Designing a nanobody against an archaeal PadR-like regulator

A protein surface rich in lysine and arginine poses a mixed chemical problem. These side chains end in positive charges, but they are also long, flexible and partly hydrocarbon, and a binder must compete with water for their tips. The site studied here, on an archaeal transcriptional regulator of the PadR-like family, was such a surface and was mostly helical. All structures and binding effects below came from model predictions, and none was measured.

Target sequence: MSQLPRELKKGLIELSILGILSRGRKYGLEIIKELDSLSNGFLKIKEGTLYPALHRMEARGLIESEWEIVESGIPRKYYKLTDEGIKKYEEGKKIWKVMVESMNNILGENDE

Starting nanobody: EVQLVESGGGLVQAGGSLRLSCVASGIGANLDYVAWYRQPPGNERDWVATIEDDEPFYADSVKGRFTVSRDNAKNTLYLQMNSLEPEDTATYYCWDDDNEIWGQGTLVTVSS

Co-folded model of the target and the binder:
């Protein structure tokens, strides 16, 4: 078993991106690196998975982007949360907390 | 076991066109999260295009010139490449994100 079911992966990726961007604006490769690092490889994804997700989130008004020319003269596209993105993130955290507690009760994983 | 086989590569003059195919086979094969990448000589693999939930997404370097599509009846992903430039010279690969496998690749050479 090396793959997360698609339905779970898709939902986790969006909330994870919101969480990454809640810490500040990032460009795509930074998001990939932080997803990998913070999840210890569990959410290691490629650009071909990330950019469709970013595009959909931008189309829904959750994030916005802007180009910035960095020290090397190379343009980079940075993403940041909108006000709606912040609201969605805070809602997502609350739902996640309830979901974890509920599943722990159902699965018998109630550690003290 | 899922397998991906790319075909359609070859030598083409700048400004020309090619259509690549990627056939998915094996138990559980599908195209739901299959993407095109390319590896220019001496360089790392770069994302080219993704089709996700019937919506196409493109890297900035190929937008407007390349079109990704699929035929689910044939389990085949296509990449139509127009207005080819020498910088498009690379080995083109399919990546299946669900099964985490690469195809064997098909070489595209664009001469000036």
């Amino acid at each position: 078993m090396s793959q997360l079911p698609r339905e779970l992966k898709k939902g986790l990726i969006e909330l994870s991106i919101l969480g990454i961007l809640s810490r500040g604006r990032k460009y795509g490769l930074e998001i990939i690196k932080e997803l990998d690092s913070l999840s210890n490889g569990f959410l290691k994804i490629k650009e071909g998975t990330l950019y469709p997700a970013l595009h959909r989130m931008e189309a829904r008004g959750l994030i916005e982007s802007e180009w910035e020319i960095v020290e090397s003269g190379i343009p980079r596209k940075y993403y940041k949360l909108t006000d709606e993105g912040i609201k969605k993130y805070e809602e997502g955290k609350k739902i996640w907390k309830v979901m974890v507690e509920s599943m722990n009760n159902i699965l018998g994983e109630n550690d003290e | 076991e899922v397998q991906l086989v790319e075909s359609g590569g070859g030598l083409v003059q700048a400004g020309g066109s090619l259509r690549l195919s990627c056939v998915a086979s094996g138990i559980g094969a599908n195209l739901d999260y299959v993407a095109w990448y390319r590896q220019p000589p001496g360089n790392e693999r770069d994302w080219v295009a993704t089709i996700e939930d019937d919506e196409p997404f493109y890297a900035d370097s190929v937008k407007g010139r390349f079109t990704v599509s699929r035929d689910n009846a044939k389990n085949t992903l296509y990449l139509q490449m127009n207005s080819l430039e020498p910088e498009d010279t690379a080995t083109y690969y399919c990546w299946d994100d669900d099964n985490e496998i690469w195809g064997q690749g098909t070489l595209v050479t664009v001469s000036s």

Residues are numbered sequentially along each chain, without an antibody numbering scheme. At the start, acidic residues in the binder's CDR loops paired with the target's Arg6, Lys9, Lys10 and Arg56, while aromatic framework residues lay against the target between Lys46 and Tyr51. Each round altered the baseline, meaning the best design up to that point.

Round 1 made the edit Asp32His in CDR1, and it came out ahead in the prediction. The aspartate had rested against the target's Arg6 and formed a salt bridge with it, whereas the histidine kept no lasting contact. Losing an ion pair did not explain the gain. His32 entered the baseline.

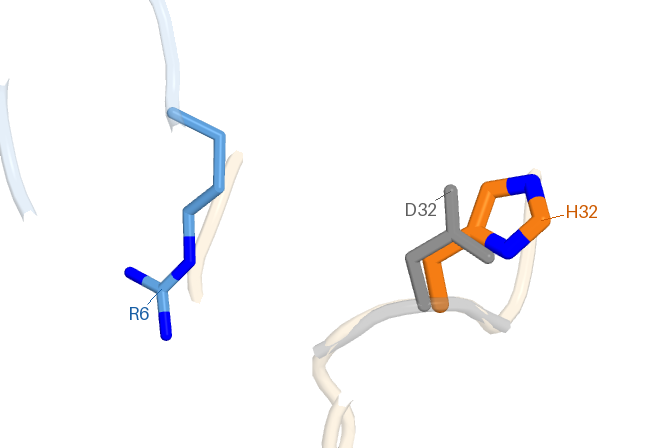
Asp32His beside target Arg6, with the old side chain gray, the new one orange and target residues blue. The close-ups each come from a single predicted structure, whose polar contacts are dashed; only those that persist from model to model count as bonds in the text.

Round 2 combined Glu52Asp/Asp97Asn and was expected to help. In CDR2, the shorter Asp52 kept the salt bridges to target Lys10 and Arg56, added one to Arg6 and settled against Arg56. In CDR3, the neutral Asn97 gave up ion pairs with target Arg6 and Lys9 but still hydrogen-bonded to Thr49. The binder's Glu55 gained a bridge to Arg56, and its Asp53 lost one to Lys10. Charge placement may have mattered more than total charge, though neither edit could be credited alone. Both were carried forward.

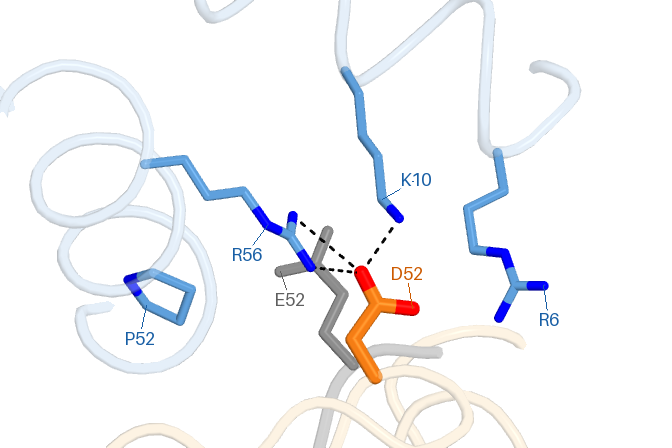
Glu52Asp among target Arg6, Lys10, Pro52 and Arg56.

Round 3 reversed the first edit with His32Asp, and the prediction came out about level. Either side chain only grazed the target's Arg6, so the restored charge apparently had little to do here. The baseline kept His32.

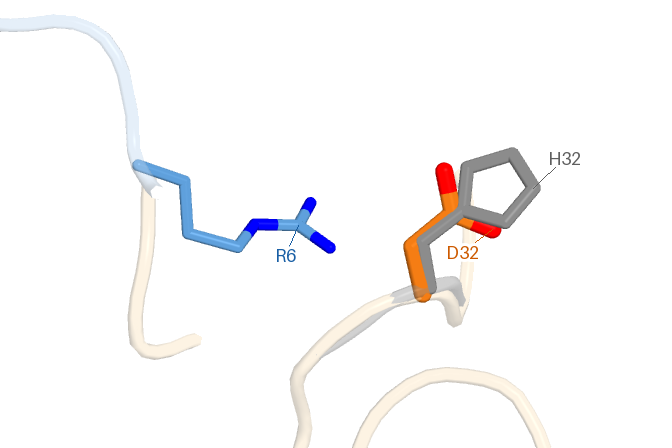
His32Asp near target Arg6.

In round 4, Tyr33His/Thr50Val fell far behind in the prediction, and the model could not place the binder with confidence. Tyr33 in CDR1 had lain against target Arg6 and Lys10, while Thr50 in CDR2 had touched Pro52 and hydrogen-bonded to the backbone of Gly48. Histidine offers a smaller ring, and valine resembles threonine but lacks its hydroxyl. Either loss could have been responsible, and the pair was dropped.

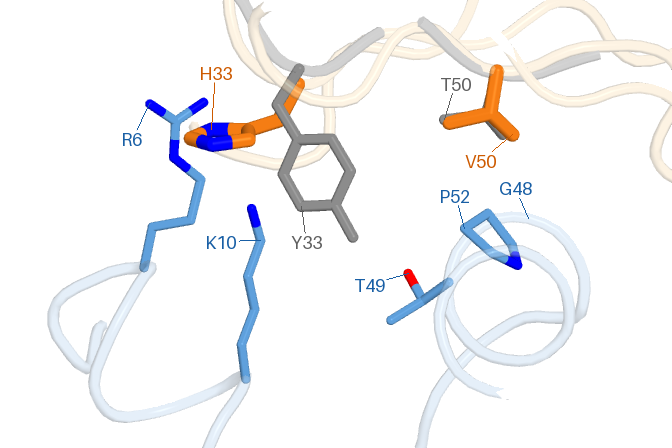
Tyr33His/Thr50Val laid onto the earlier pose, with target Arg6, Lys10, Gly48 and Pro52.

Round 5 introduced His32Asp/Tyr33Trp/Val34Met/Asp53Gly, which together came out ahead in the prediction. Trp33 covered target Arg6 and Lys10, as tyrosine had, and also reached Lys9. A broad indole ring suits both the hydrocarbon stems and the cationic ends of such residues. Asp32 now leaned on Arg6 and paired with its charge, while Gly53 gave up the bridge that Asp53 had made there. Position 34 had no regular target contact before or after. The binder's Glu100 also gained packing and a backbone hydrogen bond with target Ser2. Tryptophan was a plausible contributor, but its effect was not isolated. All four edits joined the baseline.

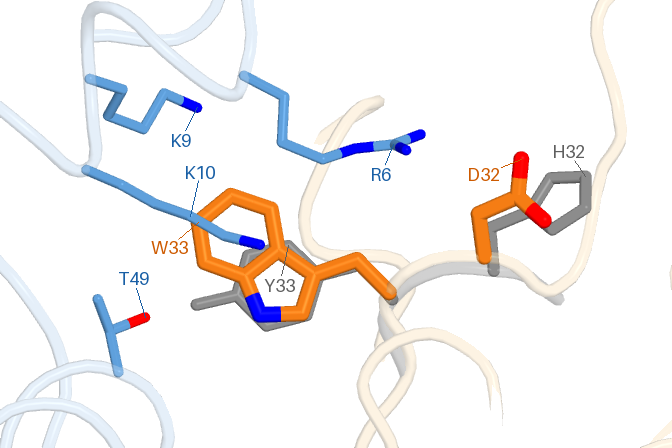
Tyr33Trp and His32Asp with target Arg6, Lys9 and Lys10.

Phe57Met, the CDR2 edit of round 6, was expected to hurt badly. The phenyl ring had spanned the target's Pro52, His55 and Arg56, and methionine missed Arg56. The binder's Asp52 also stopped packing on that arginine and Glu55 lost its bridge to it, against the gain of a backbone hydrogen bond from Asp98 to target Lys9. The ring may have held Arg56 where the acids could reach it. Phe57 stayed.

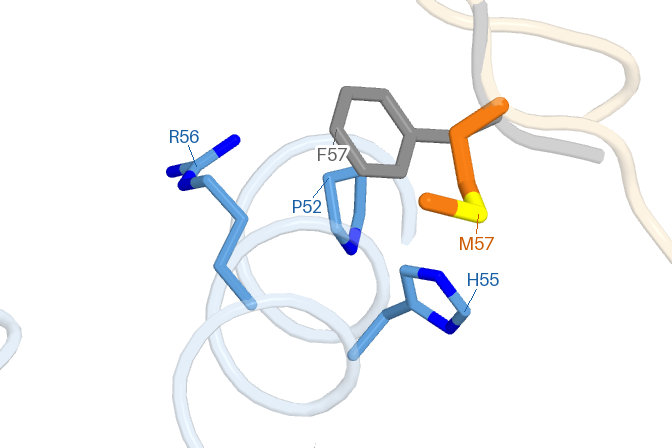
Phe57Met against target Pro52, His55 and Arg56.

Round 7 tried Phe57Glu, which came out far behind in the prediction. No reliable pose emerged. Although a carboxylate might seem a natural partner for target Arg56, it could not supply the flat nonpolar face that had covered Pro52 and His55 as well. The edit was discarded.

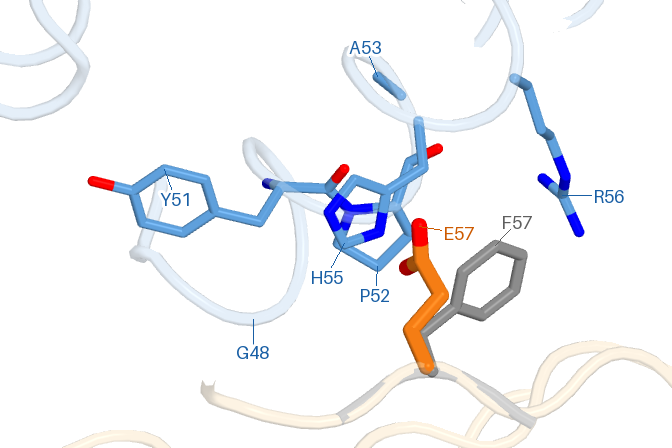
Phe57Glu laid onto the earlier pose, with target Pro52, His55 and Arg56.

In round 8, the CDR3 edit Glu100Val was expected to hurt. Valine still touched the target's Ser2 but could not reproduce glutamate's hydrogen bond to its backbone. A polar partner therefore seemed useful at the target's amino-terminal end, and Glu100 remained.

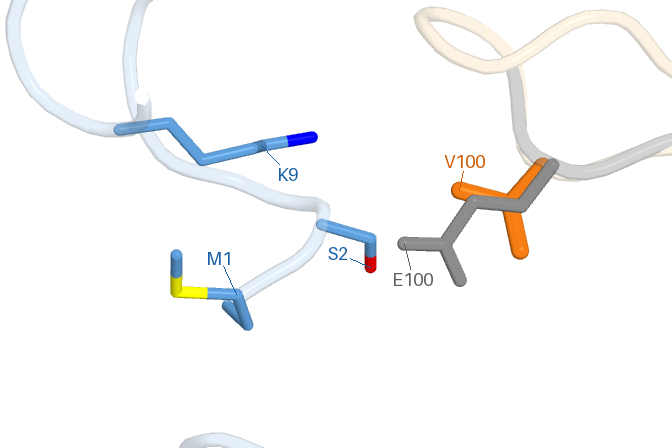
Glu100Val near target Met1, Ser2 and Lys9.

With Asp52Gln/Phe57Leu in round 9, the design dropped far behind in the prediction. Its placement became uncertain. Glutamine removed the charge that had paired with target Lys10 and Arg56, and leucine replaced the ring over Pro52, His55 and Arg56 with a branched aliphatic group. The two effects could not be separated, and neither edit was kept.

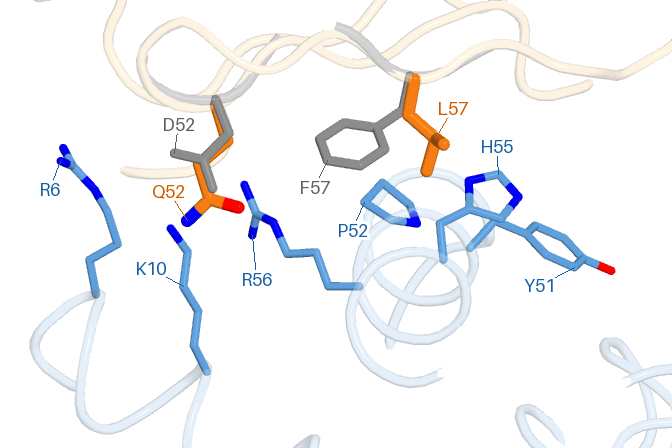
Asp52Gln/Phe57Leu laid onto the earlier pose, with target Lys10, Pro52, His55 and Arg56.

Round 10 reversed a CDR3 charge with Asp98Arg, an edit expected to hurt severely. Asp98 had formed a salt bridge with the target's Arg6, and the variant had no dependable pose. Arginine probably replaced attraction with repulsion while adding bulk. The baseline retained Asp98.

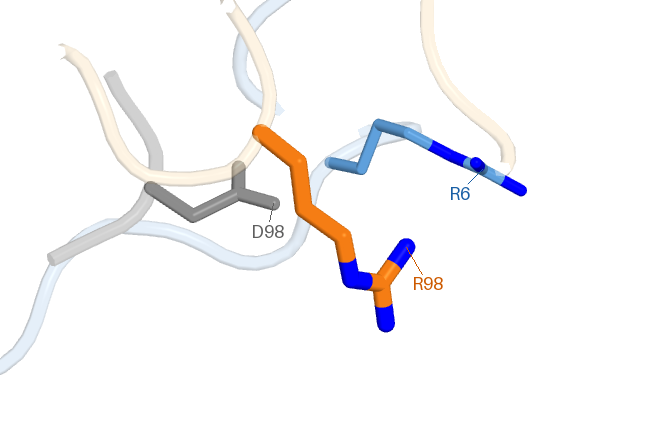
Asp98Arg beside target Arg6.

Asp52Phe followed in round 11 and came out far behind in the prediction. The model again found no convincing arrangement. Aspartate had linked target Lys10 and Arg56, whereas phenylalanine was uncharged and much larger. Aromatic rings lay against basic residues elsewhere, but this spot apparently called for a compact acid, and Asp52 stayed.

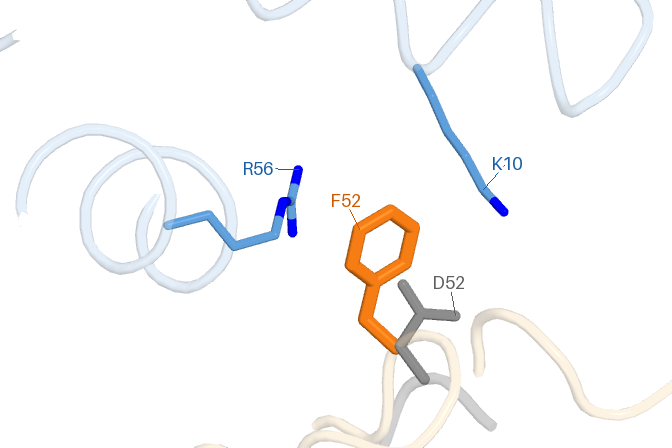
Asp52Phe with target Lys10 and Arg56.

Round 12 lengthened a side chain with Asp32Glu, which was expected to make little difference. Glutamate still rested on the target's Arg6 but no longer formed the salt bridge. Together with rounds 1 and 3, this suggested that the ion pair at binder position 32 was dispensable. The baseline was unchanged.

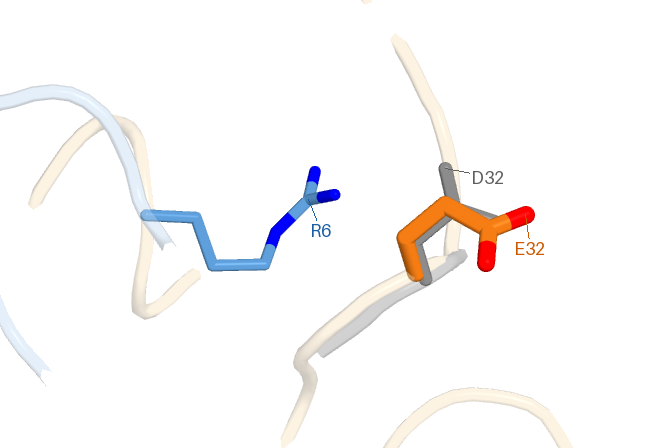
Asp32Glu next to target Arg6.

In round 13, Asp32His/Asn97Arg was expected to do great harm. No pose could be trusted, so the fate of Asp32's bridge to target Arg6 and Asn97's hydrogen bond to Thr49 could not be read. Histidine had been tolerated at position 32 in earlier designs, making Arg97 the likelier cause: it brought a long cation close to target Arg6 and Lys9. Both edits were set aside.

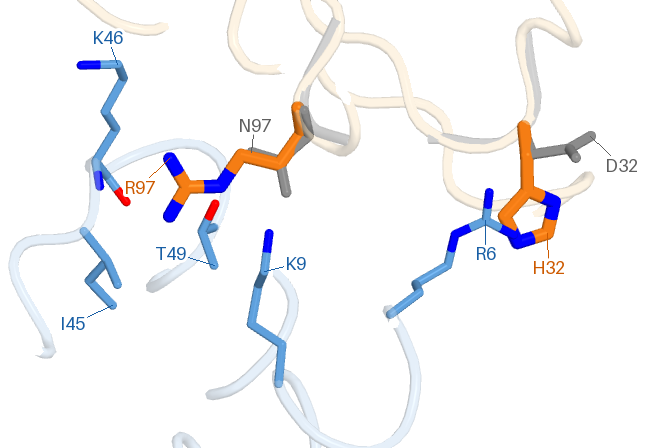
Asp32His/Asn97Arg laid onto the earlier pose, with target Arg6, Lys9 and Thr49.

Round 14 made Asn30Phe/Asp32Thr/Trp33Glu/Phe57Tyr and landed far behind in the prediction. In CDR1, Phe30 lost asparagine's faint touch on target Arg6, and Thr32 lay against Arg6 without an ion pair. Glu33 traded tryptophan's coverage of Arg6, Lys9 and Lys10 for a hydrogen bond to Thr49. Tyr57 kept target Pro52 and His55 but missed Arg56. As in round 6, the binder's Asp52 lost its packing on Arg56 and Glu55 its bridge, although Asp52 gained a bridge to Arg6. Reduced packing in both regions was a plausible cause, and nothing was carried forward.

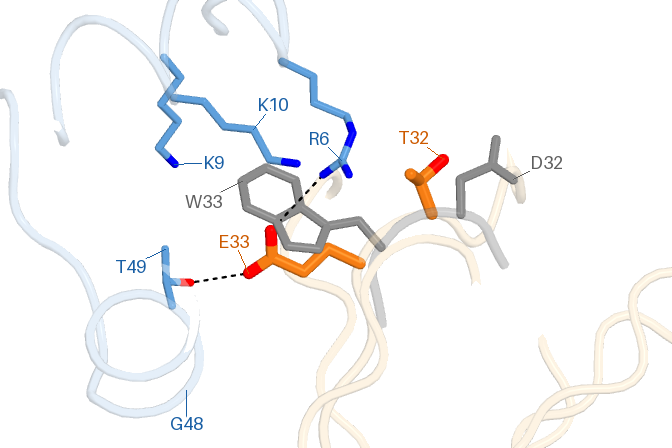
Trp33Glu and Asp32Thr with target Arg6, Lys9, Lys10 and Thr49.

Thr50Ala/Asn97Ser/Asp98Gly/Glu100Arg, in round 15, was expected to hurt greatly. The complex could not be modelled with confidence. The replaced side chains had made polar contacts with the target's Gly48 backbone, Thr49, Arg6 and Ser2 backbone, respectively. The set also removed acids and added a cation opposite a basic surface. No single edit could be blamed, and all were rejected.

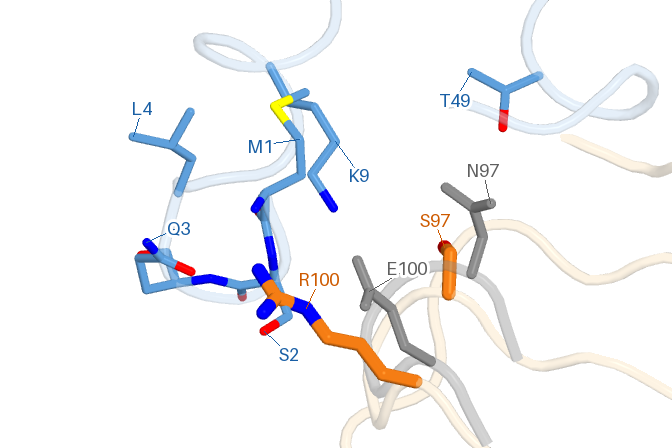
Glu100Arg and Asn97Ser laid onto the earlier pose, with target Ser2, Lys9 and Thr49.

Round 16 paired Thr50Val/Phe57Arg, which came out far behind in the prediction. The binder had no well-defined position. Valine could not make threonine's hydrogen bond to the backbone of target Gly48, and arginine put a positive charge where the phenyl ring had met Arg56. Other replacements of Phe57 had fared poorly on their own, so this said little about Thr50. The baseline stood.

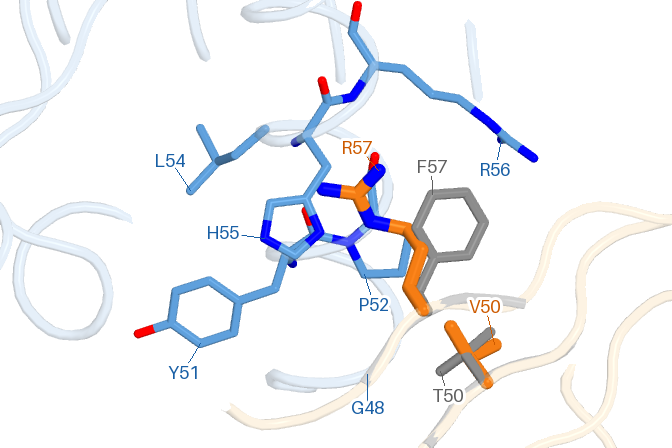
Thr50Val/Phe57Arg laid onto the earlier pose, with target Gly48, Pro52, His55 and Arg56.

In round 17, Phe57Glu/Tyr58Phe/Asn97Asp/Asp98Gly finished far behind in the prediction. The binder shifted on the target. Glu57 kept only target His55, which Phe58, at a previously uninvolved CDR2 position, just brushed. Asp97 retained the hydrogen bond to Thr49 and added packing and a salt bridge with Arg6, while Gly98 lost its bridge there. The binder's Tyr37, Trp47 and Asp52 gained contacts with target Gly48, His55 and Arg6, respectively, but its Asp32 left Arg6 and its Trp33 left Lys10. The new contacts apparently did not make up for the old, and the edits were dropped.

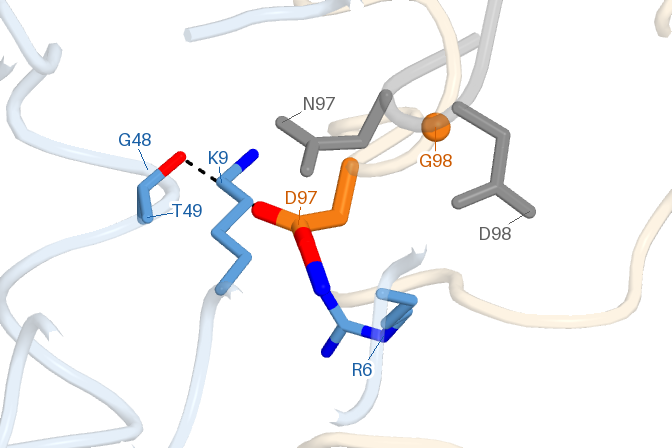
Asn97Asp and Asp98Gly with target Arg6, Lys9 and Thr49.

The best design overall was therefore the baseline from round 5, which came out far ahead of the start in the prediction and had a confidently modelled interface. Its net edits were Tyr33Trp/Val34Met/Glu52Asp/Asp53Gly/Asp97Asn, with position 32 back at aspartate.

Final nanobody: EVQLVESGGGLVQAGGSLRLSCVASGIGANLDWMAWYRQPPGNERDWVATIDGDEPFYADSVKGRFTVSRDNAKNTLYLQMNSLEPEDTATYYCWDNDNEIWGQGTLVTVSS

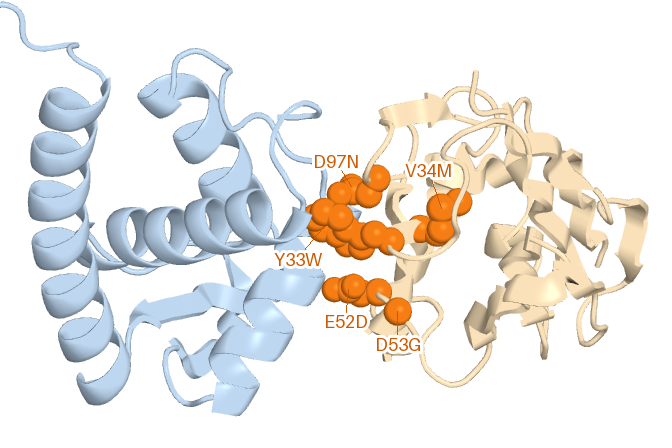
The final complex, with the target pale blue, the binder pale orange and side chains that differ from the start as orange spheres.

For this target, the predictions favored aromatic surfaces combined with well-placed acids. Phenylalanine at binder position 57 covered target Pro52, His55 and Arg56, and every design that replaced it fell far behind. Asp52 paired with target Lys10 and Arg56, supported at Arg56 by Glu55, while Asp98 met Arg6 and Glu100 met the Ser2 backbone. With less certainty, since they were changed only in groups, the predictions favored a large ring at position 33 over target Arg6, Lys9 and Lys10, a hydroxyl at 50 for the Gly48 backbone, and a small polar residue at 97 for Thr49. The binder's framework residues Tyr37, Trp47, Trp95 and Trp102 covered the target from Lys46 to Pro52 but were never varied. Position 32 tolerated aspartate, glutamate or histidine. The changes to avoid, on these predictions, were arginines facing the basic patch, a bulky neutral residue at 52, and trading the rings at 33 and 57 for acids merely because the target was positively charged.